The surface this binder covers on the ribosomal silencing factor RsfS, from Thermotogota, is a patch of beta strands bordered by loops and short helical segments. It is rich in aromatic and aliphatic side chains, with acidic ones scattered among them. The binder is a 92-residue minibinder that meets it mainly through helices 1 and 4.

Target sequence: MRDVLEELRLLLKLMREKEAIDPVVLDMRKTPLPTDYFVIVTANSQIHMGALRDAIVEFFESNGHPLIYFDKGTNYDWLLIDAGDIVVHVFTQRGREFYDLEGLWETTAVRLD

Starting binder sequence: QRRRFSSPTVYIKALKKALGANKDGTKDPEAVMKYLSSEEFLEHLRSLPKEDAELLVEIFAIALYKYFPDYKEEFEEVLEELEEIVEEIEEQ

Predicted complex (target, then binder):
């Protein structure tokens, strides 16, 4: 059976290998959102953002984890990959600061390190 | 369980659209409240199952108070209108 914490560890390893900046995992299960985990990273460019998206999509597909939705173009400040119980957010630095998802959910989400 | 019926994408995309500021770098509480009163948003809200519409309004209440703490009274009026619309949605 799929172990979500092991899947998250492997996803984080992939993102580090692809030089994603400042990865954060939030446990969203106590929030009202219908998901279990957020993964939040920063890309340093639109090219890097696209490369991260492609690697993460391939990771989920090769892991037998169906995707519900992902942004196919480049959203130049926020790119979404929705795997249902895991949602990955790839931001520019400016987008990450502006939307501040970590602050928005800070009272109910639990940061995992 | 029933959480697989509703996708987190629905709520995240709605929040992103309402904030509308990713291009100019500012959050404008009046622009957000105008969007939440717009026919575009209200048609979207009415198109959702009632449980999902209730959740969307809850998410906006959380976000508005967090992002714009100085606008609480103005948001209360907008949120009350949204809650009335959600109350009118028929359950499936």
């Amino acid at each position: 059976m799929r172990d979500v914490l092991e899947e998250l560890r492997l996803l984080l390893k992939l993102m580090r290998e692809k030089e994603a900046i400042d990865p954060v995992v939030l446990d969203m299960r106590k929030t009202p959102l219908p998901t279990d985990y957020f993964v939040i990273v920063t890309a340093n460019s639109q090219i890097h953002m696209g490369a991260l998206r492609d690697a993460i999509v391939e990771f989920f597909e090769s892991n037998g984890h169906p995707l519900i939705y992902f942004d196919k173009g480049t959203n130049y400040d926020w790119l979404l990959i929705d795997a249902g119980d895991i949602v990955v957010h790839v931001f520019t630095q400016r987008g990450r600061e502006f939307y501040d998802l970590e602050g928005l959910w800070e009272t109910t989400a639990v940061r995992l390190d | 369980q029933r959480r697989r019926f509703s996708s987190p994408t629905v709520y995240i995309k709605a929040l992103k659209k309402a904030l509308g500021a990713n291009k100019d770098g500012t959050k404008d509480p009046e622009a957000v409240m105008k969007y939440l009163s717009s026919e575009e948003f209200l048609e979207h809200l009415r198109s959702l199952p009632k449980e999902d519409a209730e959740l969307l309004v809850e998410i906006f209440a959380i976000a508005l108070y967090k992002y714009f703490p100085d606008y609480k009274e103005e948001f209360e009026e907008v949120l009350e209108e949204l809650e009335e619309i959600v109350e009118e949605i028929e359950e499936q």

Every structure and binding outcome here is computed, not measured. Each variant is made from the current lead, initially the starting binder, and compared with it.

The binder's loop residue A21 has no consistent target contact, while G25 grazes the target's F98. What do A21R and G25Y together do to predicted affinity?

Result: They reduce it sharply. The variant cannot be placed reliably on the target, so there are no new contacts to interpret. The loop may need small residues, but neither mutation can be blamed individually.

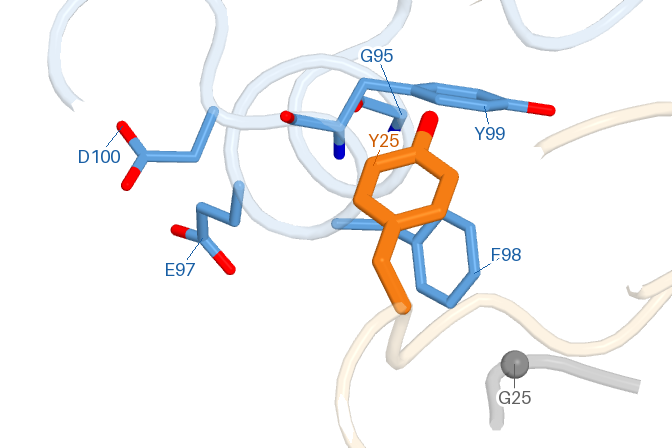
G25Y, laid onto the lead's pose, with the old residue in gray, the new one in orange and target residues including F98 and Y99 in blue. In every panel, a dashed line is a polar contact in that particular model; a bond that most other predictions lack is treated as absent in the text.

Y11, in binder helix 1, rests against the target's L33 and P34. Is Y11R a predicted upgrade over the current lead?

Result: No, it is a large downgrade. R11 keeps only P34, and the binder shifts, losing T9's backbone hydrogen bond to target D82 and K66's contact with target L104. The aromatic ring probably helps seat the binder against this nonpolar loop.

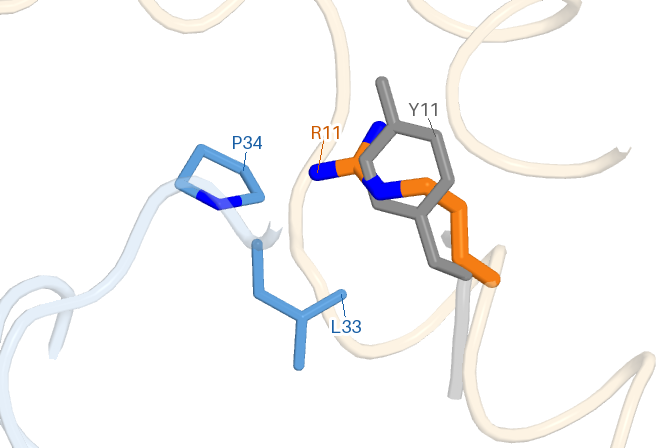
Y11R beside target residues L33 and P34.

The binder's loop residue T26 brushes target F98. Its Y67, in helix 4, contacts target Y99 and L104 and hydrogen-bonds to the Y99 backbone. True or false: T26S with Y67E strengthens predicted binding?

Result: False; it is essentially unchanged. S26 still brushes F98, while E67 only grazes L104. Binder K13 loses its hydrogen bond to target Y69, but new packing by binder P8, I12 and K16 may offset the losses.

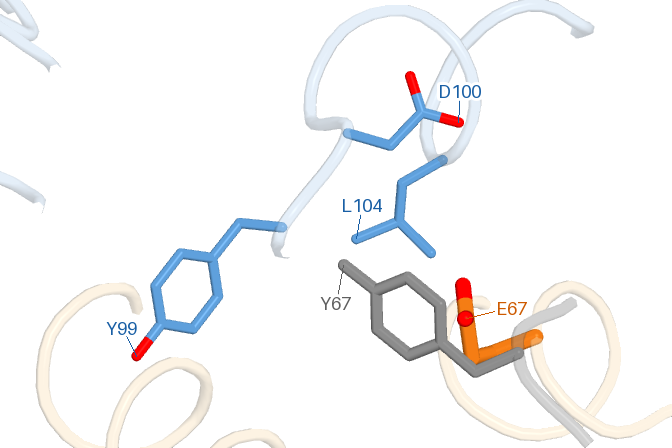
Y67E with target residues Y99, D100 and L104.

Binder K13, in helix 1, lies against target Y69 and L80, hydrogen-bonds to Y69 and forms a salt bridge with D71. Binder K66, in helix 4, touches target G103 and L104 and pairs with E106. What do K13M and K66I do to modelled affinity?

Result: They leave it about the same. M13 keeps L80 and I66 keeps L104, suggesting that nonpolar contact can stand in for these lysines' polar interactions.

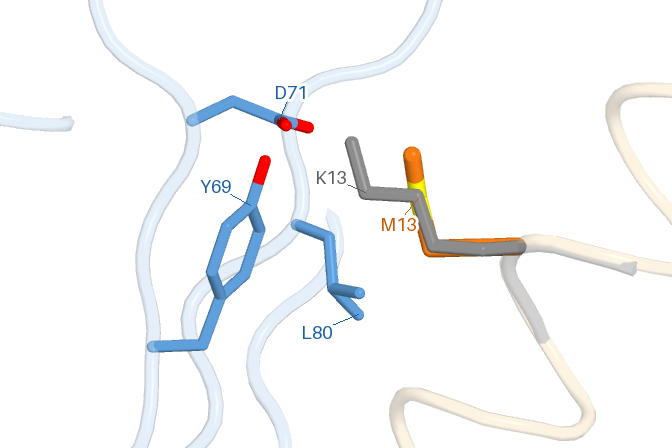
K13M with target residues Y69, D71 and L80.

L15, in binder helix 1, only just reaches target L104. Is L15V an upgrade for predicted binding?

Result: No, it is a downgrade. V15 has no lasting target contact, although binder K66 gains packing against target E106. So small an interface change explains little; the shorter, beta-branched valine may support the helix less well.

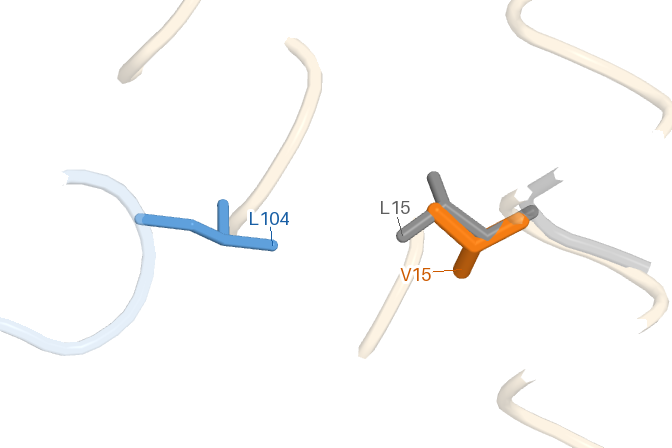
L15V near target residue L104.

I62, in binder helix 4, sits against target P32 and W105. True or false: I62Q strengthens modelled binding?

Result: False; it stays about level. Q62 retains P32 and hydrogen-bonds to W105, while binder A63 gains contact with target L104. A polar interaction seems a fair exchange for nonpolar packing here.

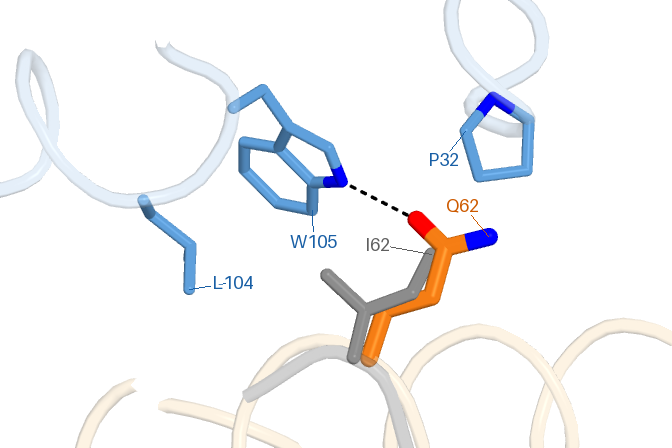
I62Q with target residues P32, L104 and W105.

Binder K16, in helix 1, lies along target W78 and hydrogen-bonds to its backbone, while binder K66 meets target G103, L104 and E106. What do K16A and K66R do to predicted affinity?

Result: They leave it essentially alone. A16 touches W78 without the hydrogen bond, and binder K13 loses its bond to target Y69. R66 keeps the E106 salt bridge and bonds to the G103 backbone, so gains and losses may cancel.

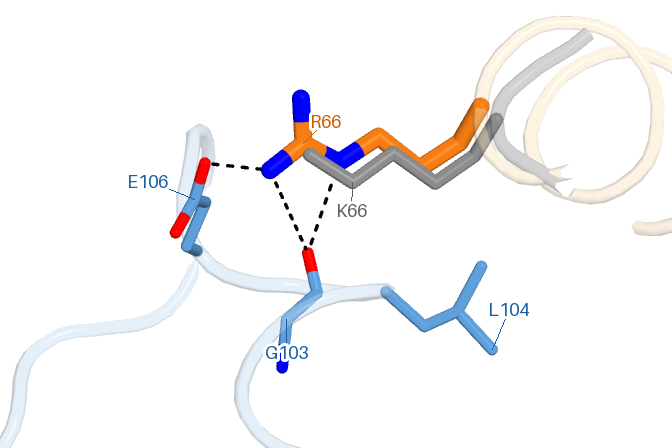
K66R with target residues G103, L104 and E106.

The current lead still has I62 against target P32 and W105. Is I62E a predicted upgrade?

Result: No, it is a sideways move. Like glutamine, E62 keeps P32 and hydrogen-bonds to W105. Binder I59 and A63 gain contacts with target P32 and L104, respectively. This position apparently tolerates even a charge.

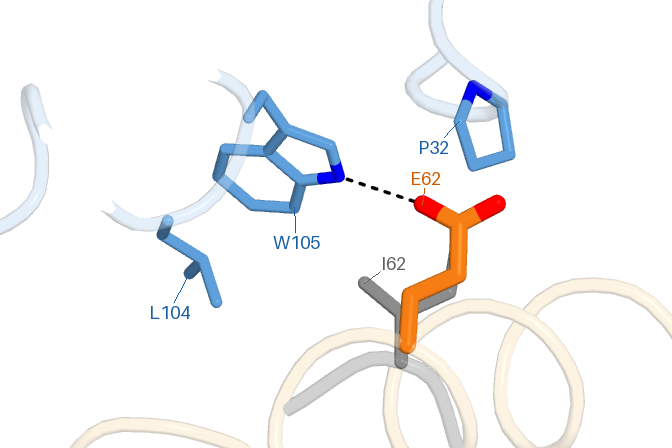
I62E with target residues P32, L104 and W105.

Binder K16 touches target W78 and bonds to its backbone, and binder T26 skims target F98. True or false: K16R with T26K strengthens predicted binding?

Result: True, it improves, and this variant becomes the current lead. R16 keeps the W78 interactions and forms a salt bridge with target D71, which binder K13 gives up. K26 still only skims F98. Arginine's broad charged group plausibly helps by reaching D71 and W78 at once, though the mutations are not tested separately.

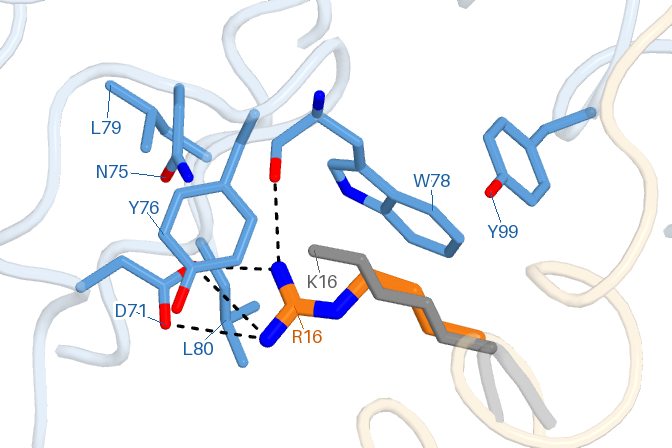
K16R among target residues including D71, W78 and Y99.

R2 and R3, in the binder's N-terminal loop, make no persistent contact with the target. What do R2E and R3N do to computed affinity?

Result: They reduce it. Neither new residue engages the target, and binder S7 even gains a hydrogen bond to target D82, so contacts do not explain the decline. Losing positive charge near an acidic surface is one possible cause.

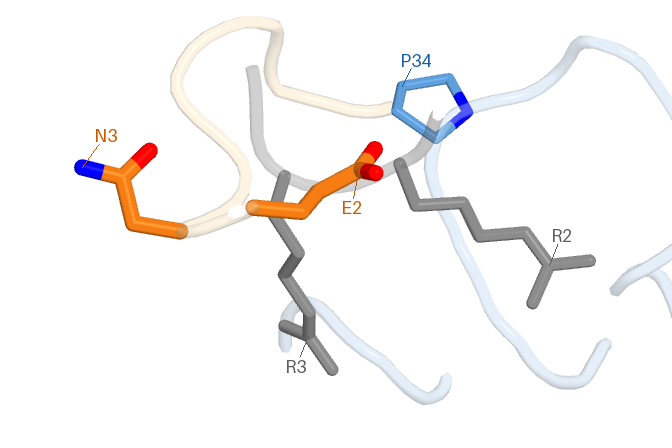
R2E and R3N, with the earlier binder laid onto the new pose and target P34 shown.

F5, in the same binder loop, leans on target P34. Is F5N an upgrade for modelled binding?

Result: No, it is a sideways move. N5 lets go of P34 at no evident cost, which suggests that the phenylalanine's contact is peripheral.

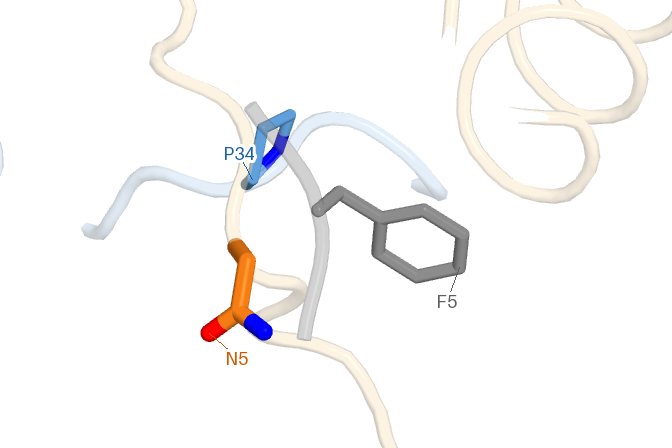
F5N near target residue P34.

P8, at the start of binder helix 1, contacts target T35, D82 and V87. True or false: P8A strengthens predicted binding?

Result: True, it improves, and P8A joins K16R and T26K in the current lead. A8 keeps T35 and exchanges D82 and V87 for target P34. The small, helix-friendly alanine may let this end of the helix settle better against the target's loop.

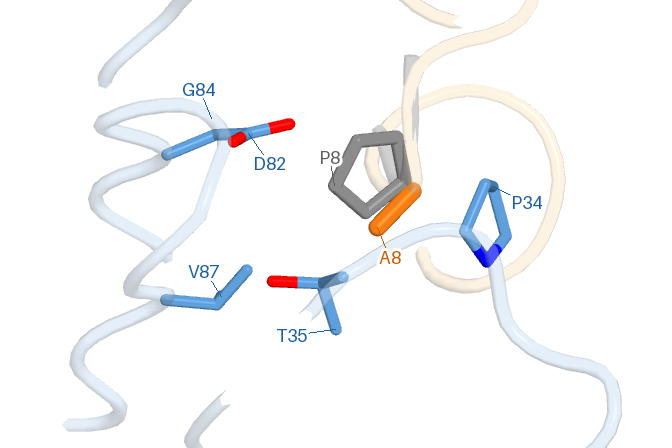
P8A with target residues P34, T35, D82, G84 and V87.

Binder S7, in the loop just before helix 1, touches target I68. What does S7I do to predicted affinity?

Result: It reduces it greatly. I7 finds no stable partner. Some contacts form elsewhere, but binder A8 loses target T35, binder Y11 loses target P34, and binder T9 loses its backbone hydrogen bond to target D82. Serine often caps the start of a helix, so a bulky replacement unable to do so may unsettle the whole segment.

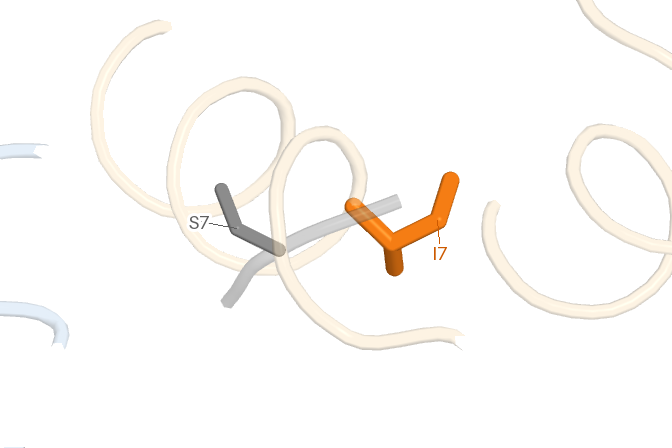
S7I, with the earlier binder laid onto the new pose and no target residue close enough to draw.

Binder T9, in helix 1, nestles against target Y69 and L80 and makes backbone and side-chain hydrogen bonds with D82. Binder A63, in helix 4, lightly touches target L104. Is T9R with A63I a predicted upgrade?

Result: No, it is a large downgrade, and no dependable binding arrangement emerges. Both mutations add bulk where room may be scarce, and T9R removes a hydroxyl suited to D82. Either or both could be responsible.

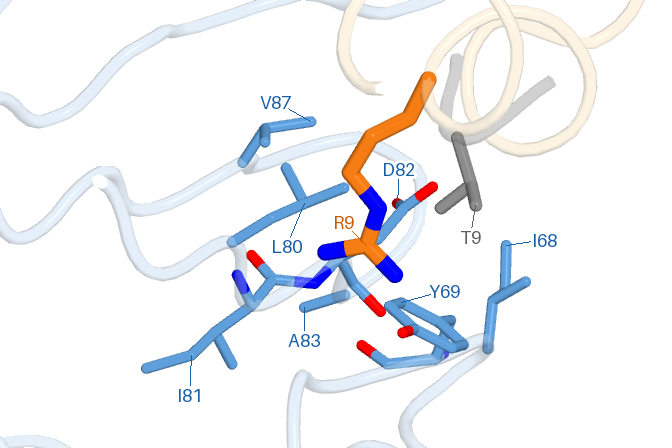
T9R, laid onto the lead's pose, among target residues including Y69, L80 and D82.

In binder helix 1, R16 engages target D71 and W78, and L19 rests on target Y99. True or false: R16M with L19M strengthens modelled binding?

Result: False; it gets weaker. The methionines still touch W78 and Y99, but M16 makes neither the salt bridge nor the backbone hydrogen bond. Binder K13 regains D71 while losing its bond to target Y69, and binder Y11 loses target L33. Arginine's polar interactions are probably missed, though L19M may contribute.

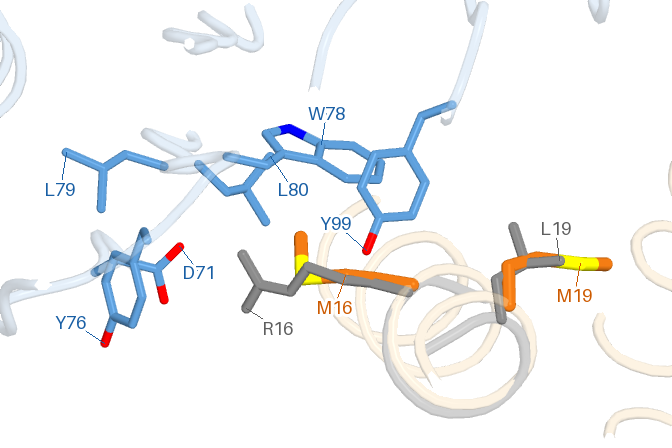
R16M and L19M with target residues including D71, W78 and Y99.

V10, in binder helix 1, has no regular target contact, while binder I62 meets target P32 and W105. What do V10G and I62E do to predicted affinity?

Result: They reduce it. E62 hydrogen-bonds to W105 but this time loses P32. Since I62E alone is neutral in an earlier lead, suspicion falls on the glycine, whose flexibility could destabilize helix 1.

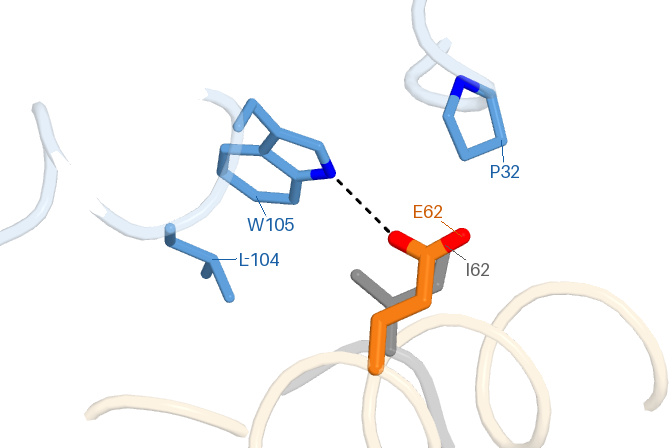
I62E beside target residues P32, L104 and W105.

Binder Y67 contacts target Y99 and L104 and hydrogen-bonds to the Y99 backbone. Is Y67R an upgrade for predicted binding?

Result: Yes, it is an upgrade, and it is carried into the current lead. R67 keeps L104 and bonds to the backbones of both target F98 and Y99. Arginine probably suits these carbonyl oxygens, to which the glutamate tried earlier cannot donate. Elsewhere, binder S7, I12 and A63 gain interactions with target D82, V87 and L104, respectively, while binder Y11 loses target L33 and binder K27 loses its bond to F98.

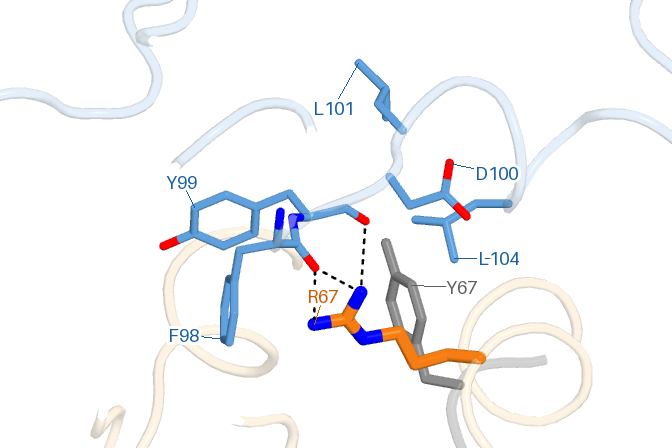
Y67R with target residues including F98, Y99 and L104.

The binder's loop residue K26 grazes target F98, and its I59, in helix 4, presses against target L33 and W105. True or false: K26P with I59V strengthens predicted binding?

Result: False; it gets weaker. V59 keeps both partners, while P26 has none. Binder Y11 regains L33, but the hydrogen bonds from binder S7 to target D82 and from binder R67 to target Y99 disappear. A stiffer loop, a smaller side chain at 59, or both may alter how the binder sits.

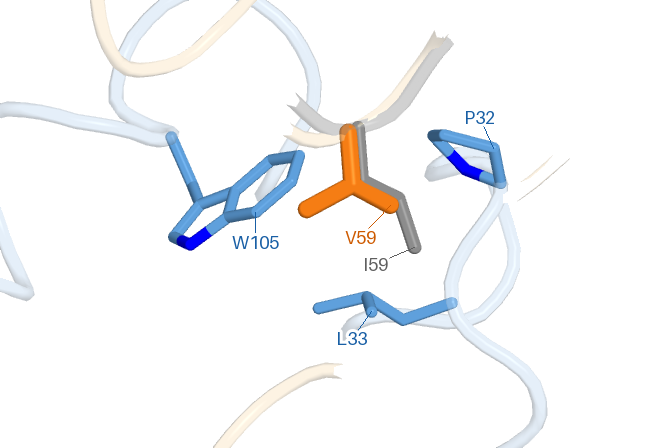
I59V with target residues P32, L33 and W105.

The best design overall carries P8A, K16R, T26K and Y67R. It is predicted to bind far better than the starting binder, and its interface is modelled with confidence.

Final binder sequence: QRRRFSSATVYIKALRKALGANKDGKKDPEAVMKYLSSEEFLEHLRSLPKEDAELLVEIFAIALYKRFPDYKEEFEEVLEELEEIVEEIEEQ

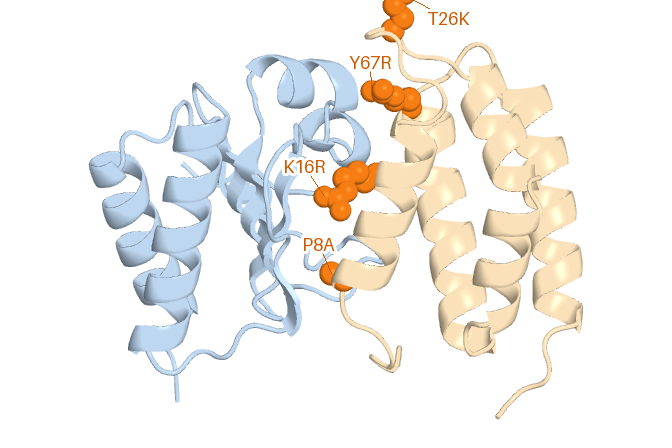
The final complex, with the target in pale blue, the binder in pale orange and the side chains that differ from the start as orange spheres.

Against RsfS, the predictions favor a binder whose helix 1 begins with small residues: serine at 7 and threonine at 9 to hydrogen-bond with target D82, and alanine at 8 beside target P34 and T35. They favor an aromatic ring at binder position 11, while the unmutated I12 supplies nonpolar contact with the target's strands. Arginine is favored at binder position 67, facing the backbone of target F98 and Y99, and probably at 16, spanning target D71 and W78. Nonpolar I59 and small A63 help binder helix 4 cover target L33, W105 and L104.

Binder positions 5, 13, 62 and 66 appear more forgiving. The predictions argue against isoleucine at 7, arginine at 11, and added bulk at 9 and 63 together or at 21 and 25 together. They also suggest caution with residues that have little or no target contact: keep the N-terminal arginines, and avoid poorer helix formers at 10 and 15.